User: The target is a cell wall galactomannoprotein from the fungus Diaporthe, or perhaps one domain of it. The site is mostly helical: greasy leucine, valine, alanine and phenylalanine side chains, with serines among them, many glutamates and aspartates, and a few arginines towards one end. The binder is a 65-residue minibinder.
Target sequence: MHFSALAVFGLLGTALAGKAPISRRQDQVSTIETRIADVAAIEAAIATASGEVTAFSDAVAAFDGTTSENSLAFLTSFSRLGISVNSVSQTVLLSGLLNVADSAAVYPDVALFTTSLSRAVGGVQAKSAPIAANGFGGVVCASLESLLVEVELLLETVEAVFDISYEGLIGVLADQVDTQFEVAIGAFCLA
Starting binder: RRLRRRRRRLRRVRFRTEDEFEDFAEEVIEILSENQREVNREIMPVIRRLLGDEGGDEAVEALLR

The predicted pose of the binder on its target:
Amino acid sequence: MHFSALAVFGLLGTALAGKAPISRRQDQVSTIETRIADVAAIEAAIATASGEVTAFSDAVAAFDGTTSENSLAFLTSFSRLGISVNSVSQTVLLSGLLNVADSAAVYPDVALFTTSLSRAVGGVQAKSAPIAANGFGGVVCASLESLLVEVELLLETVEAVFDISYEGLIGVLADQVDTQFEVAIGAFCLA
Amino acid sequence: RRLRRRRRRLRRVRFRTEDEFEDFAEEVIEILSENQREVNREIMPVIRRLLGDEGGDEAVEALLR
């Protein structure tokens, strides 16, 4: 019951009060018994995370380990990306269950995000030589494992709140992400 | 793989009550918090080394927020 539990309770309570429940927003009448779906908020969070994938990809491409600034930009880009992924998970949890139409609206954004992320992770493999030369193998290993946990949890959260008809599609995205990350993790984490 | 299998059990949750959804949400947040703590333990020494003597704890925490 420490910071994690307090954040969850505060997040749920604040979101319901701050989202102007049914009495203030008539357009949510069709989902009165559930949390108010907020497709726009979810899509905005995913757009932010996709922007962080682009920034991560750029930091990876620029990394050569020749300066401390270059190395810091590379290593901290994992953390920035992870923060944005976790924000999507929290936004999805605050929105609650999505019907078929809302799931259809959000799914392409999730699919594009996972495709972009998988490609960016491939870029980290291309930098194995400067990673090894600077002794970053262990940190990159830990960072990739952490990011995989965060993305898997995002996809599990999305699967849990999307209409059940999307279970298979989300599962395919999860398997694709797992495959790409396992290749990259194998390169850096001697496991 | 081992981590992936543990987390896949969450994918099968069907929420019959609001309490079940809240329990799911709490577990998600707890896993994310524990994961962040674990990875920060690996990253912090490297970040401090890259910042050198001029990097204080505040600078390191700012980079990891």
How far can the answers be trusted, and what does p.Leu10Trp do as a first step?

Expert: Everything here, structures and outcomes alike, is computed by a structural model: plausible, but not confirmed by experiment. The starting design is the first baseline, and a swap is kept only if it ranks higher. Binder Leu10 just grazes target Glu156. With Trp10, the design ranks level with the baseline, so Leu10 stays. The larger aromatic ring reaches Leu153 as well as Glu156, but the binder also shifts, and the contacts don't show why the extra touch brings no gain.

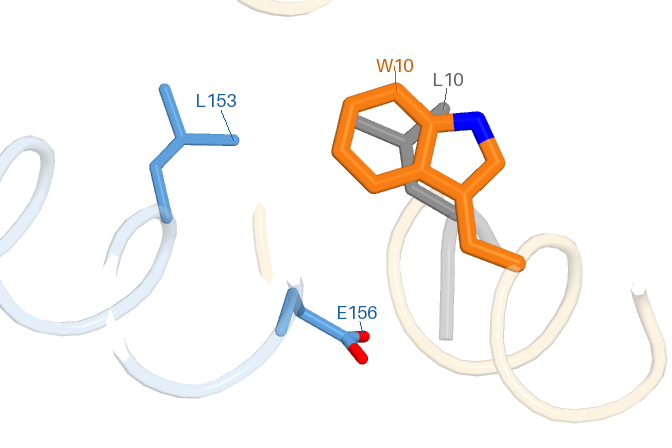
Binder swap p.Leu10Trp, with the old side chain gray, the new one orange, and target Leu153 and Glu156 blue. The close-ups each come from a single predicted structure, whose polar contacts are dashed; only those that persist from model to model count as bonds in the text.

User: Next, p.Ile29Thr. Does the binder need a greasy residue there?

Expert: Ile29 lies against target Gln90. The swap leaves computed binding about where it was, and the baseline is unchanged. Thr29 makes no lasting contact, yet after a small shift binder Glu18 and Phe21 both reach target Ile32. Those new touches may offset what the smaller, more polar threonine gives up.

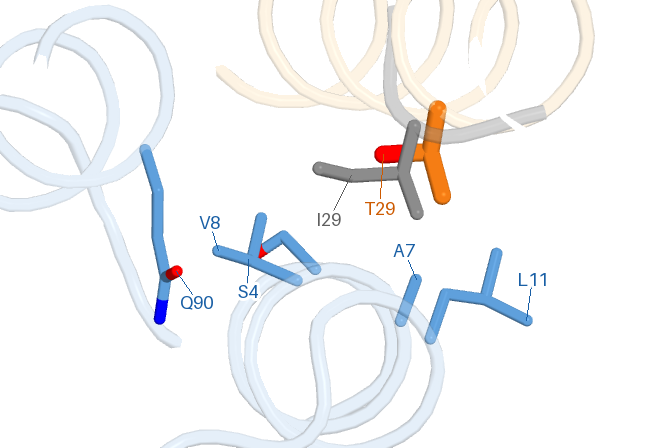
Binder swap p.Ile29Thr beside target Ser4, Ala7, Val8, Leu11 and Gln90.

User: What about a double swap, p.Asn35Thr + p.Leu50Tyr?

Expert: Asn35 hydrogen-bonds to target Ser146, side chain and backbone, and to Glu150. Leu50 sits among Ser68, Ser71, Leu72 and Phe136. With both replaced, the modelled interface deteriorates drastically, and both swaps are dropped. The model no longer settles on a believable placement, so there are no new contacts to read. Tyrosine is bulkier and more polar than leucine, and threonine lacks asparagine's amide; either could be to blame, and this step can't separate them.

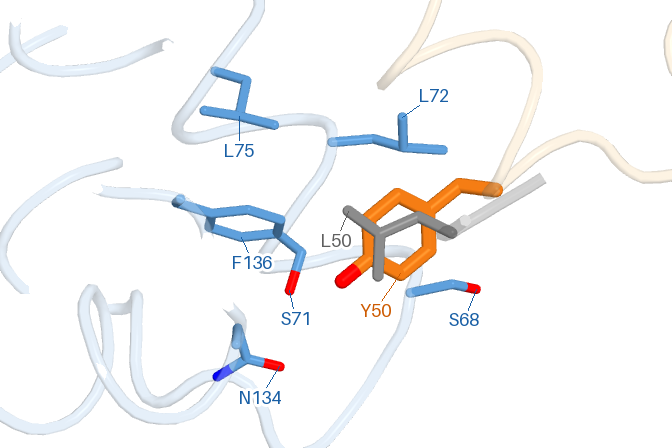
The p.Leu50Tyr half of the double swap, with target Ser68, Ser71, Leu72, Leu75, Asn134 and Phe136.

User: Then p.Ala25Tyr. Could a big ring cover more of the target?

Expert: Ala25 is a small side chain resting on target Leu93. The tyrosine version ranks lower, so Ala25 remains. Tyr25 still meets Leu93, but the binder moves and its neighbour Phe24 loses target Ala160. The likely reason is size: the ring seems to need more room than this spot offers.

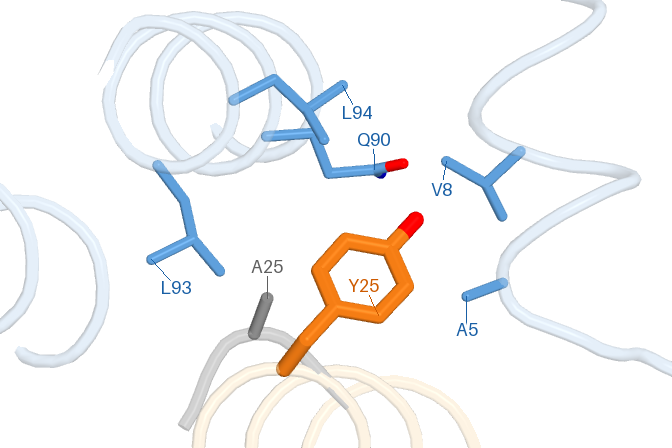
Binder swap p.Ala25Tyr near target Ala5, Val8, Gln90, Leu93 and Leu94.

User: And p.Arg4Gly, near the start of the arginine-rich first helix?

Expert: In the baseline, Arg4 has no lasting contact with the target. Removing its side chain makes no real difference to the ranking, and Arg4 stays. Gly4 touches nothing either, which fits the flat result, although the binder shifts somewhat.

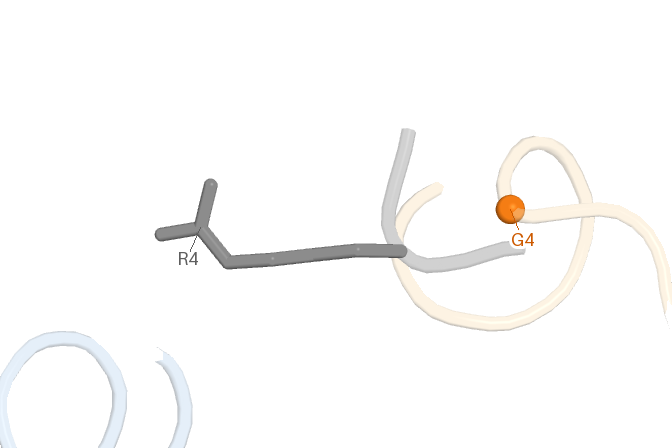
Binder swap p.Arg4Gly, with the old binder laid onto the new pose and no target residue close enough to be drawn.

User: Same helix, p.Arg7Ala?

Expert: Arg7 lies along target Val149, a charged side chain against a greasy one. With alanine the modelled interface improves, and Ala7 joins the baseline. Ala7 now rests on Leu153, while binder Arg8 forms a salt bridge with target Glu152 and Arg11 forms others with Glu156 and Asp178. A small, uncharged residue probably suits this greasy patch better, leaving the neighbouring arginines to pair with the acids.

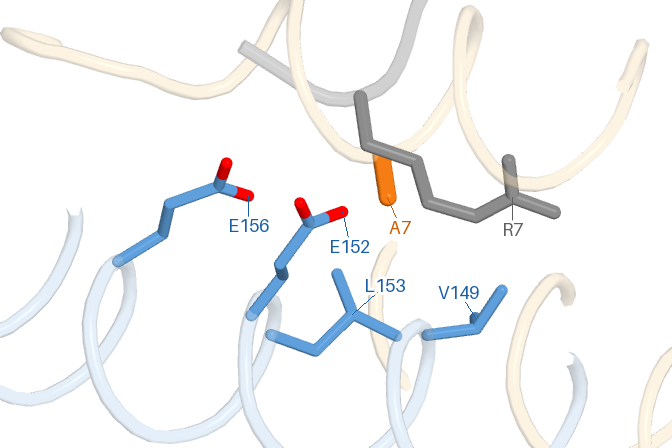
Binder swap p.Arg7Ala, with target Val149, Glu152, Leu153 and Glu156.

User: Now p.Asp19Glu, which keeps the charge but lengthens the side chain.

Expert: Asp19 forms a salt bridge with target Arg25. Computed binding barely moves with the swap, so Asp19 is retained. Glu19 has no lasting contact, so the salt bridge is gone at no visible cost; it probably contributes little in the model.

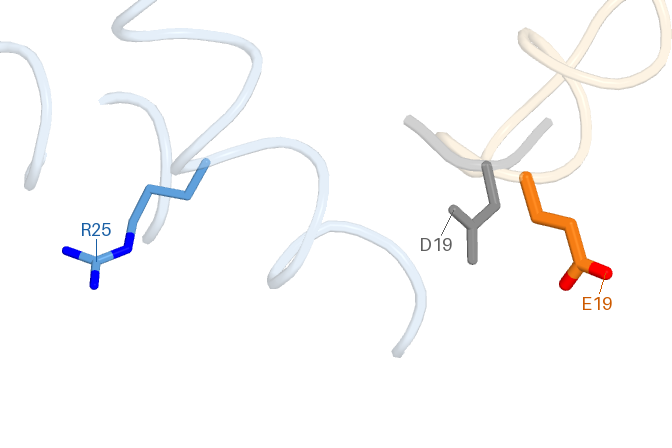
Binder swap p.Asp19Glu next to target Arg25.

User: At the very end of the chain, p.Arg65Val?

Expert: Arg65 only brushes target Ile83. The swap ranks on a par with the baseline and isn't adopted. Val65 brushes Ile83 just as lightly, so this position seems to sit at the margin of the interface, where side-chain type matters little.

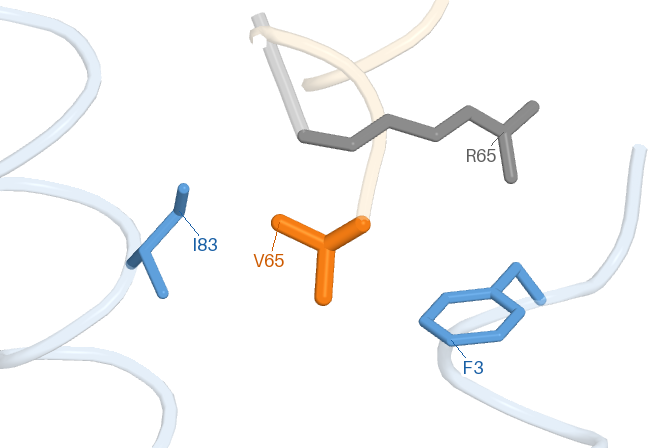
Binder swap p.Arg65Val, with target Phe3 and Ile83.

User: p.Leu63Gly, in the last helix?

Expert: Leu63 has a slight contact with target Thr76. Glycine leaves the ranking essentially unchanged, and Leu63 stays. Gly63 touches nothing, and binder Ile47 loses target Leu75 as the binder shifts. A leucine with so little to hold probably has little to lose.

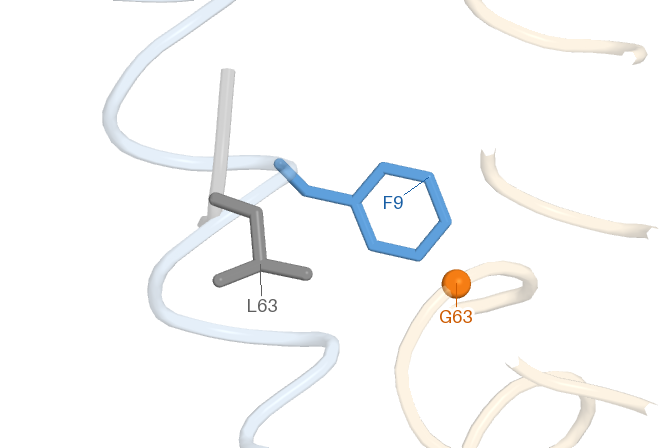
Binder swap p.Leu63Gly, with the old binder laid onto the new pose and target Phe9 drawn.

User: Back to the arginines: p.Arg12Gln?

Expert: Arg12 passes near target Glu159 and Glu167 without a firm hold on either. Glutamine gives no clear change, so Arg12 is kept. Gln12 has no lasting contact. Arginine's charge looks as if it should suit two glutamates, but so loose a contact probably counts for little.

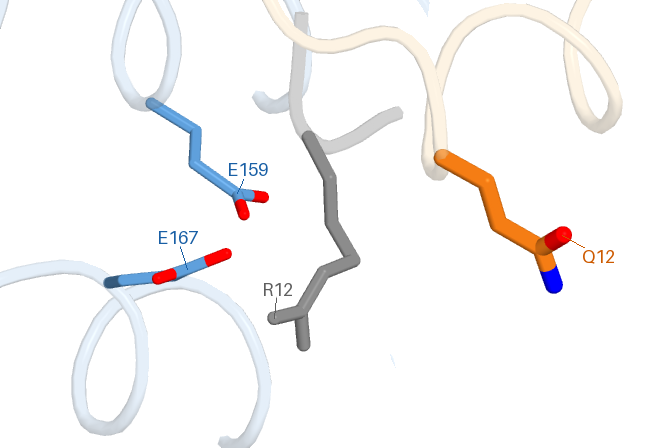
Binder swap p.Arg12Gln, with target Glu159 and Glu167.

User: Another pair, p.Arg16Ser + p.Val39His?

Expert: Arg16 has no lasting contact; Val39 rests on target Ser146. Together the swaps rank higher, and both Ser16 and His39 enter the baseline. Ser16 still touches nothing. His39 hydrogen-bonds to Ser143 and lies against both Ser143 and Ser146, though binder Ile47 loses Leu75. A polar ring plausibly suits a serine-lined patch better than valine does, but the two swaps are never tested apart.

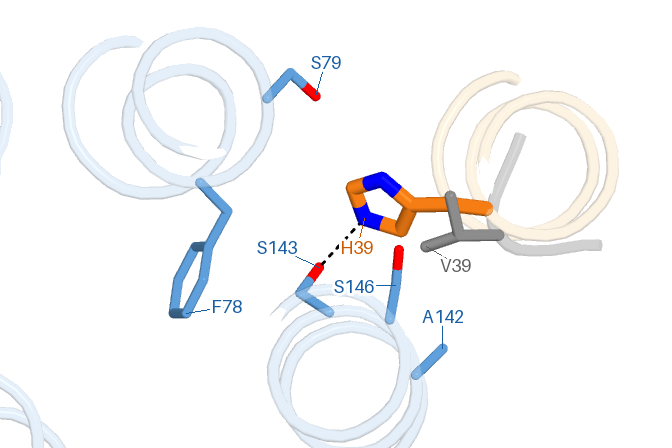
The p.Val39His half of the double swap, with target Phe78, Ser79, Ala142, Ser143 and Ser146.

User: p.Glu18Ala + p.Asn35Lys, then?

Expert: Glu18 lightly touches target Thr31, while Asn35 still holds its hydrogen bonds to Ser146 and Glu150. The pair lowers computed binding, and neither swap is carried forward. Ala18 touches nothing, and Lys35 keeps only Val149. Binder His39 and Ile47 pick up Ser79 and Leu75, but Arg4 loses Leu148 and Val149, and Arg11 loses its salt bridge with Glu152. The lost asparagine hydrogen bonds are a likely cause, though this step doesn't isolate them.

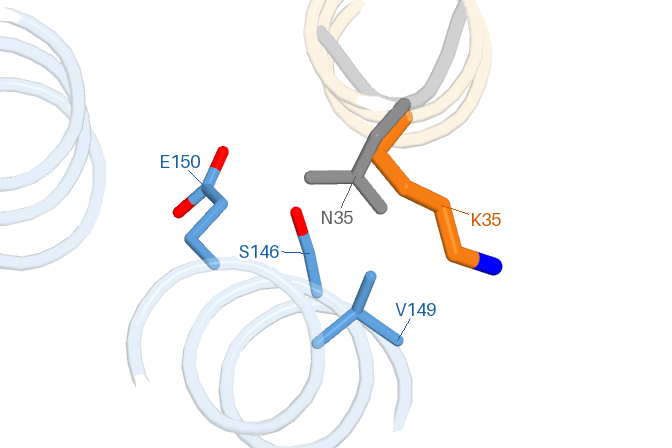
The p.Asn35Lys half of the double swap, with target Ser146, Val149 and Glu150.

User: Position 63 again, this time p.Leu63Ala.

Expert: Leu63 now rests on target Thr76. The alanine version is neither better nor worse to any clear degree, so the baseline holds. Ala63 just skims Thr76 and Arg80, while binder Leu64 gains Ser79, which may make up for the smaller side chain.

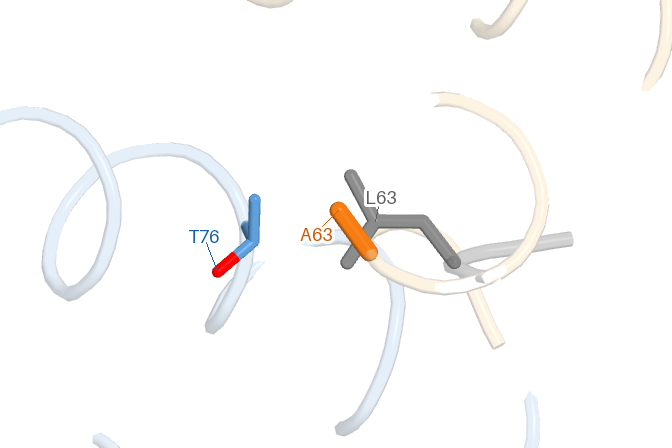
Binder swap p.Leu63Ala beside target Thr76.

User: And position 12 again, with p.Arg12Gly?

Expert: Arg12 still makes only light contact with target Glu159 and Glu167. With glycine the modelled interface improves, and Gly12 joins the baseline. The contacts don't explain this: Gly12 merely grazes Glu159, and nothing else notable is gained. Losing the charge can't be the whole story, since glutamine does that too without a gain, albeit on an earlier baseline.

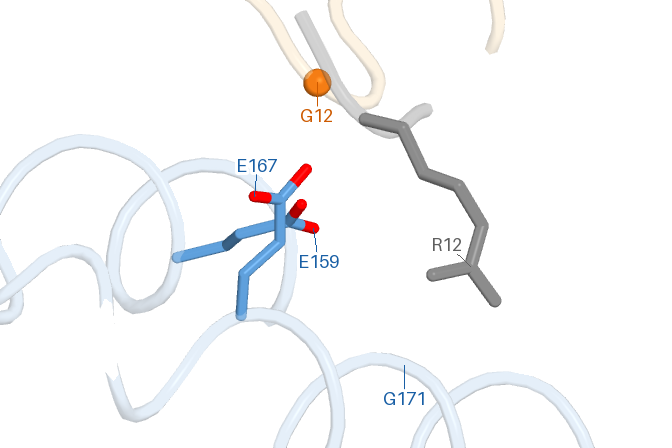
Binder swap p.Arg12Gly, with target Glu159, Glu167 and Gly171.

User: p.Glu18Pro, alone this time?

Expert: Glu18 now forms a salt bridge with target Arg35. Even so, the proline version ranks about equal, and Glu18 stays. Pro18 only skims Val29 and Ser30. Binder Arg4 gains Glu182, whereas Asn40 loses its hydrogen bond to the backbone of Leu12 and Met44 loses Phe9. The salt bridge is probably worth little in the model.

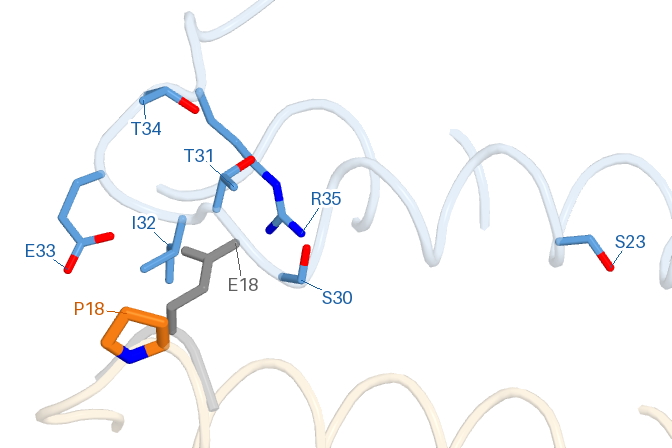
Binder swap p.Glu18Pro, with target Ser23, Ser30, Thr31, Ile32, Glu33, Thr34 and Arg35.

User: p.Leu3Asn, close to the start of the chain?

Expert: Leu3 has only a faint contact with target Val149. Asparagine leaves computed binding much the same, and Leu3 is kept. Asn3 sits more firmly against Val149, but a polar side chain on a greasy one probably adds little.

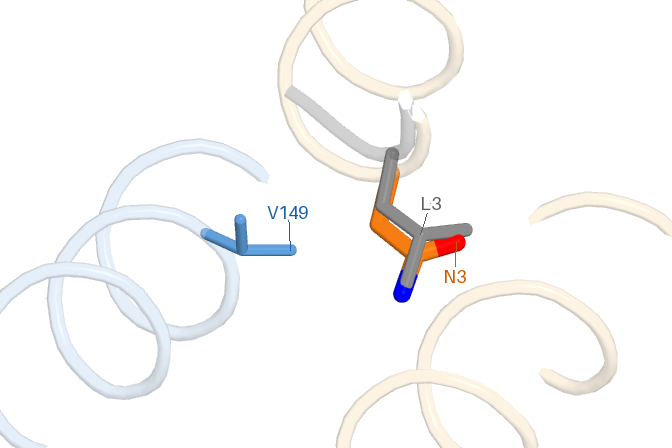
Binder swap p.Leu3Asn next to target Val149.

User: And p.Glu22Lys + p.Phe24Leu?

Expert: Glu22 forms a salt bridge with target Arg24 and also touches Ile22; Phe24 covers Leu93, Thr157 and Ala160. With both changed, the design ranks lower, and the baseline keeps Glu22 and Phe24. Lys22 has no lasting contact, and Leu24 keeps only Leu93. Binder Arg8 gains a salt bridge with Glu182 and Val28 gains Leu153, but Arg4 loses Glu152 and its salt bridge with Asp178. Lysine puts a positive charge near Arg24, and leucine is smaller than phenylalanine; the shares can't be divided.

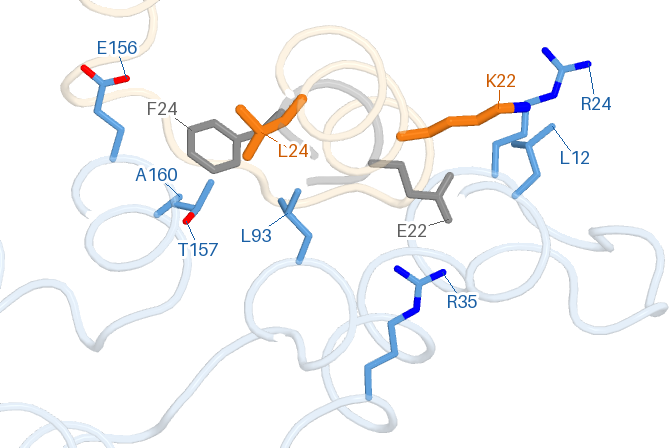
Binder swaps p.Glu22Lys and p.Phe24Leu, with target Leu12, Arg24, Arg35, Leu93, Glu156, Thr157 and Ala160.

User: Which design is best overall, and what does this target want from a binder?

Expert: The best is the baseline from the p.Arg12Gly step, which carries Ala7, Gly12, Ser16 and His39 and ranks far above the start.
Final binder: RRLRRRARRLRGVRFSTEDEFEDFAEEVIEILSENQREHNREIMPVIRRLLGDEGGDEAVEALLR

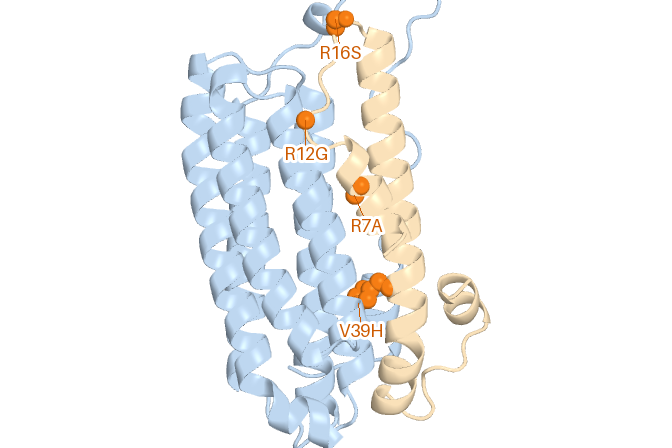
The whole final complex, target pale blue and binder pale orange, with the side chains that differ from the start as orange spheres.

User: And the lessons?

Expert: The predictions favor a long second helix with a greasy face. Phe21, Phe24, Ala25 and Val28 meet target Leu93, Leu32 meets Leu153, and Ile43, Val46, Ile47, Leu50 and Leu51 cover a stretch that includes Leu72, Phe136 and Val139. Position 25 wants a small side chain, as tyrosine ranks lower. Keeping Phe24 and Leu50 looks wise, though each is tested only alongside another swap.

Within that helix, the serine patch seems to want polar partners: Asn35 for Ser146 and Glu150, and His39 for Ser143. Both steps that replace Asn35 do worse, but always in company, and His39 shares its gain with Ser16.

The first helix and the loop after it favor arginines facing the target's acids, with Arg4, Arg8 and Arg11 pairing among Glu152, Glu156, Asp178 and Glu182. More arginine isn't always better: alanine is preferred at 7 and glycine at 12, and Arg4 proves dispensable in the starting design. Near target Arg24, an acid such as Glu22 makes sense, and lysine is best avoided, again with the doubt of a paired test.

Positions 3, 10, 19, 29, 63 and 65 tolerate the swaps tried, as does 18 when changed alone, so they offer freedom rather than obvious gains.